The target is the CRISPR type III-B/RAMP module-associated protein Cmr5.

Target sequence: MRKYSRDEFSDALQIVTSTINKCEKIQPKFAVGTSQYTLLKNRIKAMYISKALITEDYEIKQYSEEELIDALKPVSSLISKCETGQRKHKVEAPQYKRFQKMIDAMDIAKSLITDELSRRDDFYGNDS

Starting minibinder: SEAQEEAKEILRRIRSAIRTVKAASDAAGDTEAGKVLTEIASKLEMLYVLAWTDEDPPDDDDQ

Backbone model:
């Protein structure tokens, strides 16, 4: 049974893909070793994990449980920063709506990462 | 470090651009030009959010 509609997954995929493209374009403007470079590297990886989960790509098997856990932080951080950004605008403003679309996509990504971690733990460890 | 200061400068310039575009949008009012400027500001705000770390200055236009 699906938690999210086909349209919600499609919207999330579009947002995640766009975010990868934007982060990959701006990352080279920051030197290796800066906090901005490291932040963008971690966001890009979390977005690729999210994309693999949304598209049910077998690539998800290449990521360890530790990598999936680590991806939750960049996803949650992006939600928090978008919530901060949208509070500066009225609900009807295009800026608010743009931030909300990101929040909605990241909520889906967070849910999918959490579900995958639960699936792996049930498979390996919870034979009681 | 010099690289970290350059990174902070990039973000500061994006914030300054956001303020400038918003002011131009306000001056243009409810016109097609004003709507385009609002959309540009929206895109710049998202760019800022994507690159912003906790080490960066807060978005503080009150100063």
């Amino acid at each position: 049974m699906r938690k999210y509609s086909r349209d919600e997954f499609s919207d999330a995929l579009q947002i995640v893909t766009s975010t990868i493209n934007k982060c990959e374009k701006i990352q080279p403007k920051f030197a290796v070793g800066t906090s901005q470079y490291t932040l963008l590297k971690n966001r890009i990886k979390a977005m690729y994990i999210s994309k693999a989960l949304i598209t049910e790509d077998y690539e998800i098997k290449q990521y360890s449980e530790e990598e999936l856990i680590d991806a939750l932080k960049p996803v949650s951080s992006l939600i928090s920063k978008c919530e901060t950004g949208q509070r500066k605008h009225k609900v009807e403003a295009p800026q608010y709506k743009r931030f909300q679309k990101m929040i909605d996509a990241m909520d889906i990504a967070k849910s999918l990462i959490t579900d995958e971690l639960s699936r792996r733990d049930d498979f390996y460890g919870n034979d009681s | 470090s010099e690289a970290q200061e350059e990174a902070k400068e990039i973000l500061r310039r994006i914030r300054s651009a956001i303020r400038t575009v918003k002011a131009a949008s306000d001056a243009a009012g409810d016109t097609e030009a004003g709507k385009v400027l609002t959309e540009i500001a929206s895109k710049l705000e998202m760019l800022y959010v994507l690159a912003w770390t906790d080490e960066d200055p807060p978005d503080d236009d009150d100063q």

Every structure and every verdict on binding here comes from a computed prediction, not from a measurement.

The first mutant is S42Y. In the binder's second helix, S42 rests against the target's Q95 and hydrogen-bonds to its R98. Predicted binding is about the same, so the starting design remains the incumbent. The tyrosine lies across target Q95, R98 and F99, but the hydrogen bond goes, binder T38 leaves target P94, and binder M46 leaves target R98. The gains and losses probably cancel.

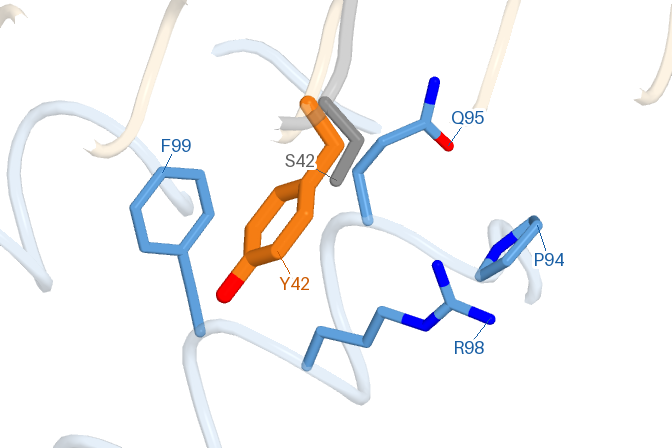
S42Y, with the old side chain in gray, the new one in orange and target P94, Q95, R98 and F99 in blue. Each close-up shows one of several predicted models, with close polar atoms joined by dashes; the text follows the consensus of the predictions, so the two can differ.

Q4N shortens a first-helix glutamine that touches target T34 and hydrogen-bonds to target Q36 and the backbone of S35. The mutant is expected to bind about as well as the incumbent, which stays. Asparagine only grazes T34, and binder V49 loses its backbone hydrogen bond to target R43. The glutamine's bonds seem to add little, perhaps because water can replace them.

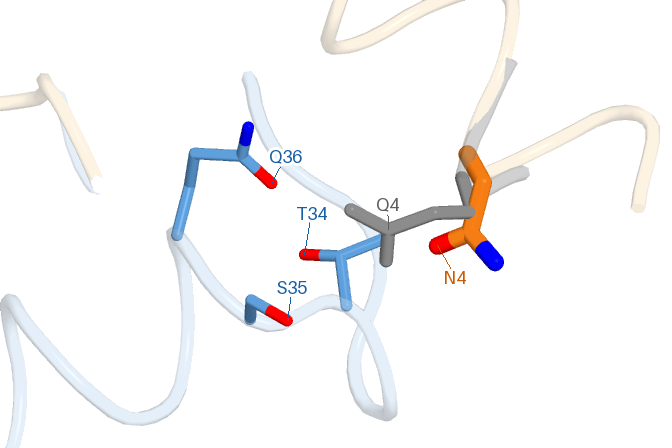
Q4N beside target T34, S35 and Q36.

Also in the first helix, I10V trims an isoleucine that leans on target F30. Predicted binding holds steady, and the swap is not kept. Valine still reaches the aromatic ring, which suggests that the extra carbon of isoleucine is dispensable.

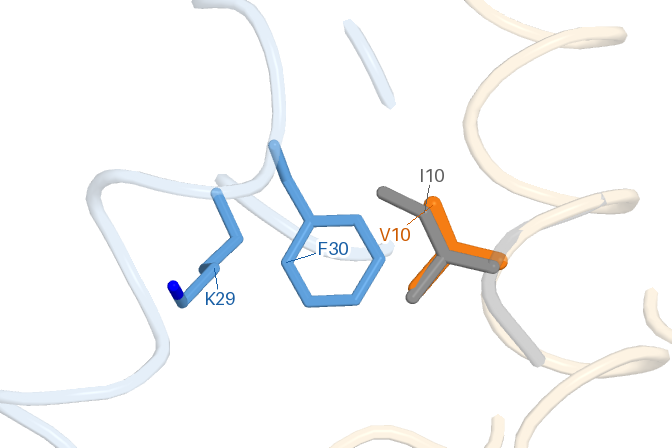
I10V with target K29 and F30.

A51V enlarges an alanine at the end of the second helix, where it touches target F30. This mutant is predicted to bind more tightly and becomes the incumbent. Valine keeps F30 and also reaches the target's I26 and L40. Its branched, nonpolar side chain probably fills space among these hydrophobic residues that alanine leaves empty.

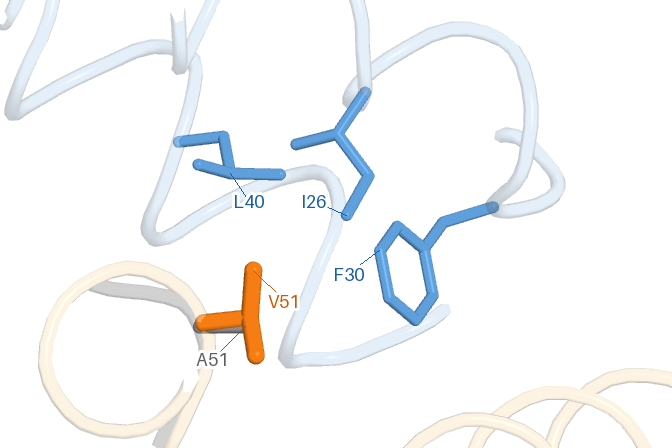
A51V among target I26, F30 and L40.

Next door, L50V alters a leucine whose side chain sits against target K22 and C23 while its backbone hydrogen-bonds to target R43. Predicted binding is much weaker, and leucine stays. Valine retains the backbone bond and K22 but trades C23 for target T19. Elsewhere, binder A7, L11 and V51 lose touch with target T34, F30 and L40, respectively. A shorter side chain that branches close to the backbone may change how both helices sit.

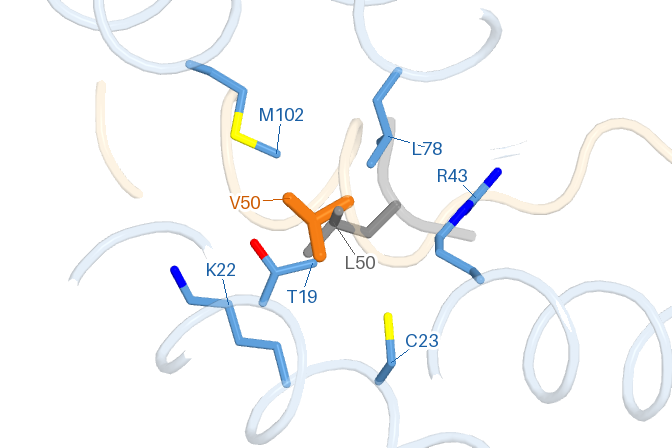
L50V with target T19, K22, C23, R43, L78 and M102.

I10E+S42Y changes both helices. In the incumbent, I10 contacts target K29 and F30, and S42 meets target Q95 and R98. The pair is expected to be a weaker binder and is dropped. E10 has no lasting contact with the target, while Y42 makes the same trade as before. Since S42Y alone is neutral in the starting design, the likelier cause is the replacement of a hydrophobic partner for F30 with a charged one.

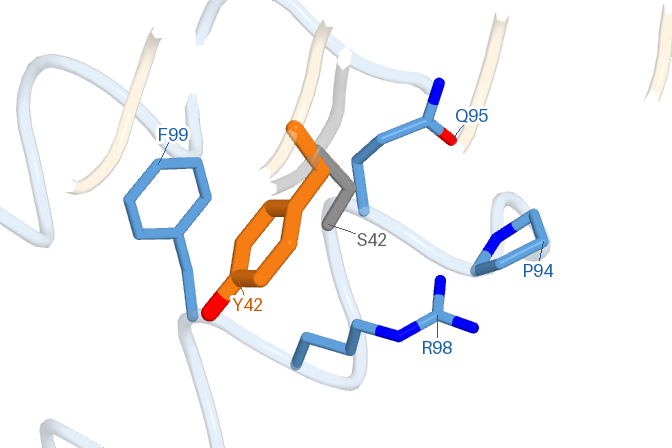
The S42Y swap of I10E+S42Y, with target P94, Q95, R98 and F99.

S42Y+D61E again replaces the serine facing target Q95 and R98, and also lengthens a tail aspartate that has no steady partner. Predicted binding is essentially unchanged, and the incumbent stands. Y42 again covers target Q95, R98 and F99 at its neighbors' expense, and E61 stays free. Binder W52 gains target T84, while binder E55 loses its bond to target S35. Another neutral result with tyrosine strengthens the case against I10E.

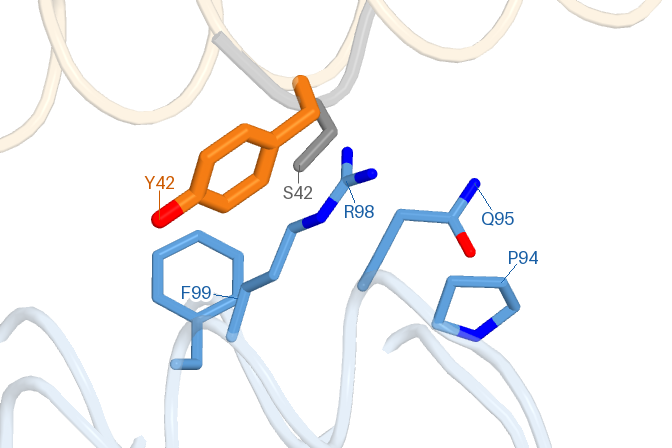
The S42Y swap of S42Y+D61E, with target P94, Q95, R98 and F99.

S42F+V51W puts aromatic rings in place of that serine and of the valine that meets target I26, F30 and L40. The mutant is predicted to bind far more weakly, so neither swap is kept. F42 touches the same residues as tyrosine does. W51 keeps only I26, while binder A7 loses target T34 and binder I10 loses target K29 and F30. Tryptophan may be too bulky, prying the first helix away, though its effect is not isolated.

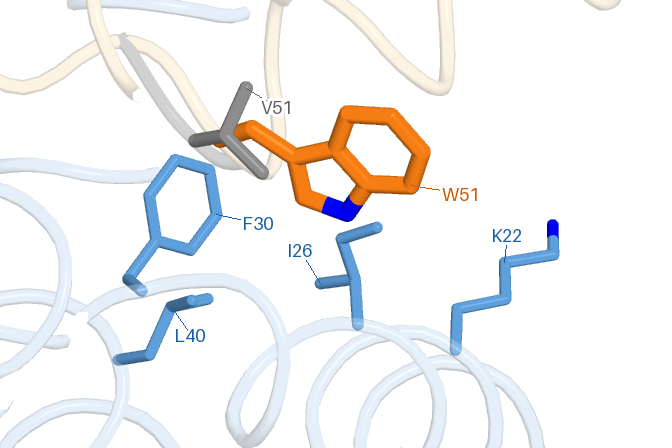
V51W with target K22, I26, F30 and L40.

L11Y replaces a first-helix leucine lying against target F30 and Q36. Predicted binding is weaker, and the incumbent keeps its leucine. The tyrosine finds no stable contact, and binder A7 slips off target T34. The longer, rigid ring probably cannot settle into the space that leucine occupies.

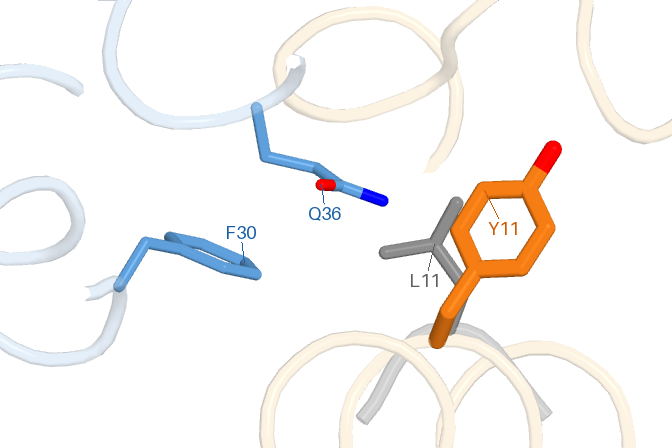
L11Y near target F30 and Q36.

V51T+E55D changes the valine beside target I26, F30 and L40, along with a tail glutamate that hydrogen-bonds to target S35. The result is expected to be a weaker binder and is set aside. Threonine keeps I26 and F30 but loses L40, D55 only brushes S35, and binder L11 loses target F30. Threonine resembles valine in shape, so its hydroxyl may be what suits this nonpolar patch poorly, although the shorter acid could contribute.

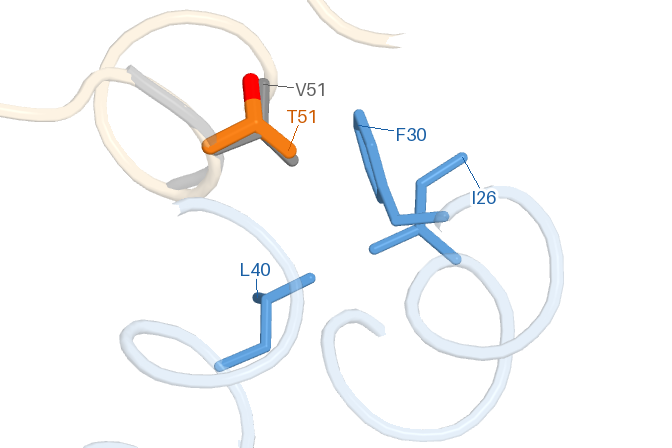
V51T with target I26, F30 and L40.

Farther along the tail, D59E lengthens an aspartate that has no persistent contact with the target. The mutant is predicted to bind much like the incumbent and is not adopted. Glutamate finds no partner either, and keeping the same charge at an unengaged position presumably changes little.

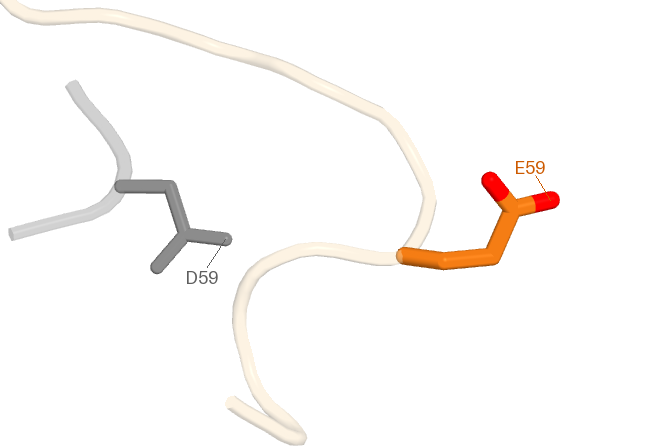
D59E, with the old binder laid onto the new pose and no target residue close enough to draw.

L47S+W52R replaces a second-helix leucine that just grazes target I26, and a tryptophan at the start of the tail that rests on target K81 and hydrogen-bonds to it through the backbone. Predicted binding is stronger, and both swaps join A51V in the incumbent. S47 has no steady contact, and R52 keeps the tryptophan's interactions while bringing a positive charge near the lysine. Binder Q4 loses target T34, and binder E55 loses its bond to target S35. These contacts do not explain the gain, and neither swap can be credited alone.

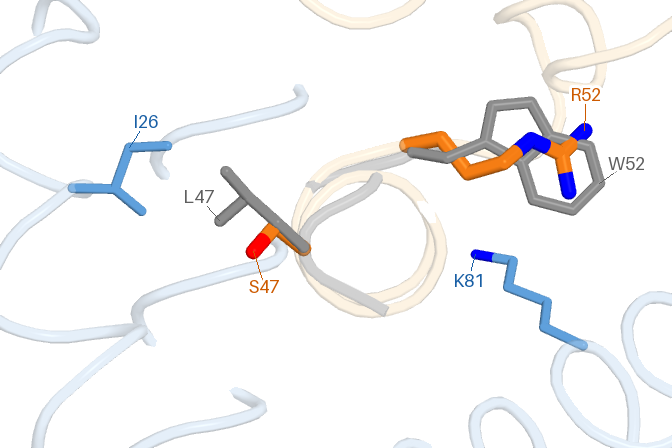
W52R and L47S with target I26 and K81.

M46L+P58E changes a second-helix methionine nestled against target C82, R98, F99 and M102, and a tail proline that scarcely reaches target K88. The mutant is expected to be a stronger binder and takes over as the incumbent. Leucine gives up C82 but holds the rest, E58 forms a salt bridge with K88, and binder E45 gains a hydrogen bond to target Q95. The new charge pair is a plausible reason, but the less flexible leucine may also help.

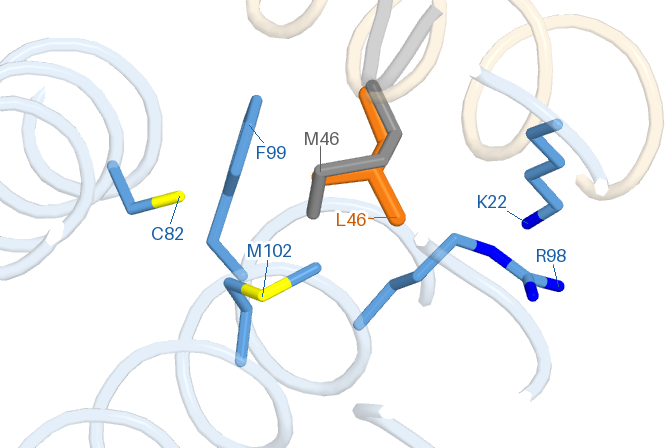
M46L with target K22, C82, R98, F99 and M102.

D54N turns a tail aspartate, salt-bridged to target K81, into its neutral amide. This mutant is predicted to bind more weakly, so aspartate stays. Asparagine hardly touches K81, and binder E45 loses its bond to target Q95, although binder Q4 regains target T34. Because the two side chains are nearly the same size, the negative charge is probably what matters.

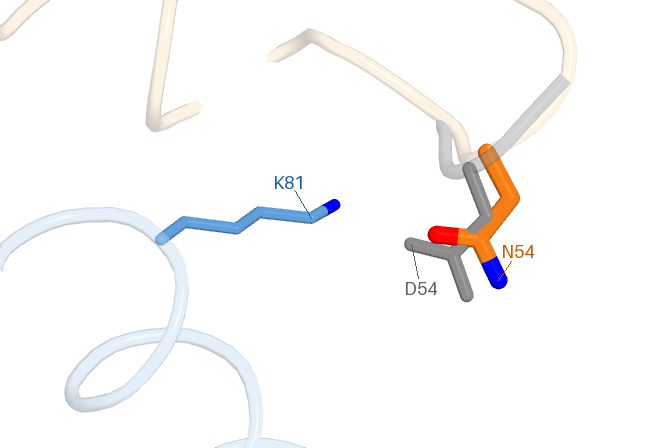
D54N beside target K81.

A7Y+V51I enlarges a first-helix alanine that touches target F30 and T34, and the valine that contacts target I26, F30 and L40. Predicted binding is far weaker, and the incumbent is unchanged. Y7 meets target F30 and Q36, while I51 retains only I26. Binder L11, E45 and L50 lose their links to target Q36, Q95 and C23, respectively. Added bulk around F30 probably unseats the binder, but either swap could be responsible.

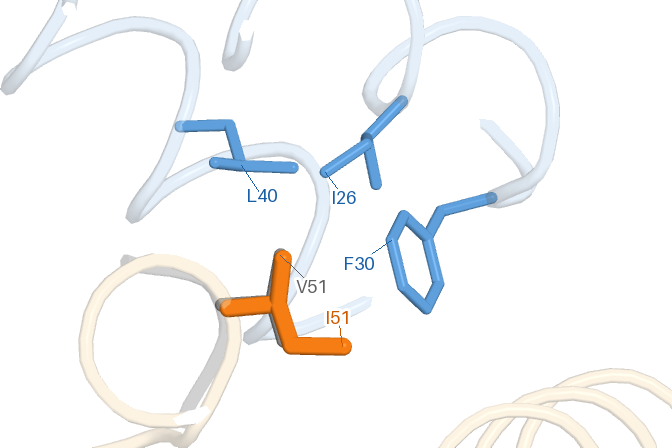
V51I with target I26, F30 and L40.

L46M+R52L restores methionine where leucine contacts target R98, F99 and M102, and replaces the arginine whose backbone bonds to target K81. The mutant is expected to be a much weaker binder and is discarded. M46 regains target C82, and L52 rests on K81 without the backbone bond. Binder Q4 recovers target T34 and S35, but binder S42, E45 and E58 lose their links to target P94, Q95 and K88, respectively. A shifted tail could account for this, though the effects of the two swaps cannot be separated.

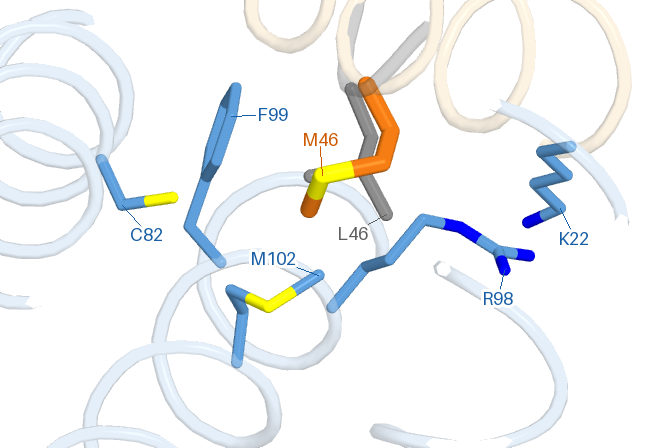
L46M with target K22, C82, R98, F99 and M102.

The best design overall is M46L+L47S+A51V+W52R+P58E. Its interface is modelled with confidence, and it is predicted to bind far more tightly than the starting design.

Final sequence: SEAQEEAKEILRRIRSAIRTVKAASDAAGDTEAGKVLTEIASKLELSYVLVRTDEDPEDDDDQ

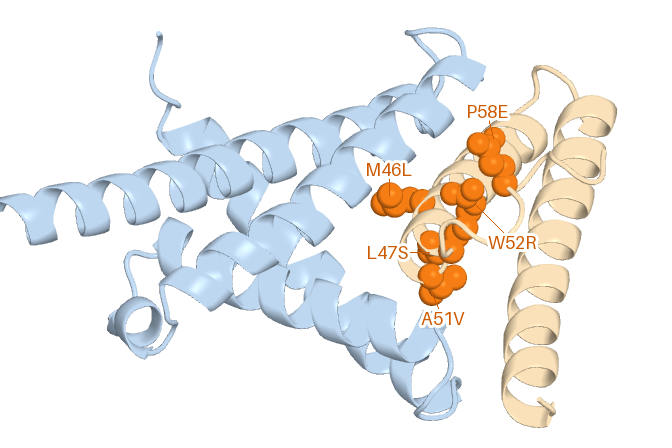
The whole final complex, with the target in pale blue, the binder in pale orange and the side chains that differ from the start as orange spheres.

Against Cmr5, the predictions favor closely fitted nonpolar side chains on the patch formed by target I26, F30 and L40. Valine at binder position 51 is the clearest case: alanine reaches less of the patch, and mutants carrying threonine, isoleucine or tryptophan, each alongside another swap, all miss L40 and have weaker predicted binding. Around target F30, the favored binder has a small residue at 7, isoleucine or valine at 10, and leucine at 11. Position 50 prefers leucine to valine, reaching target K22, C23 and L78 while its backbone, like that of binder V49, bonds to target R43.

At a second patch, binder L46 covers target R98, F99 and M102, with binder V49 also on F99. Binder E39, S42 and E45 add polar contacts around it, and tyrosine at 42 brings no predicted gain. In the tail, the predictions favor acids facing the target's lysines: binder D54 pairs with K81, and binder E58, D59 and D60 gather at K88 in the final model. Binder R52 preserves the backbone bond to K81, though its benefit is seen only together with S47, just as that of E58 is seen only with L46.

The changes to avoid, on these predictions, are large rings or charge beside target F30, a shorter branched residue at binder position 50, loss of the acid at 54, and swaps that loosen the tail's hold on target K81 and K88.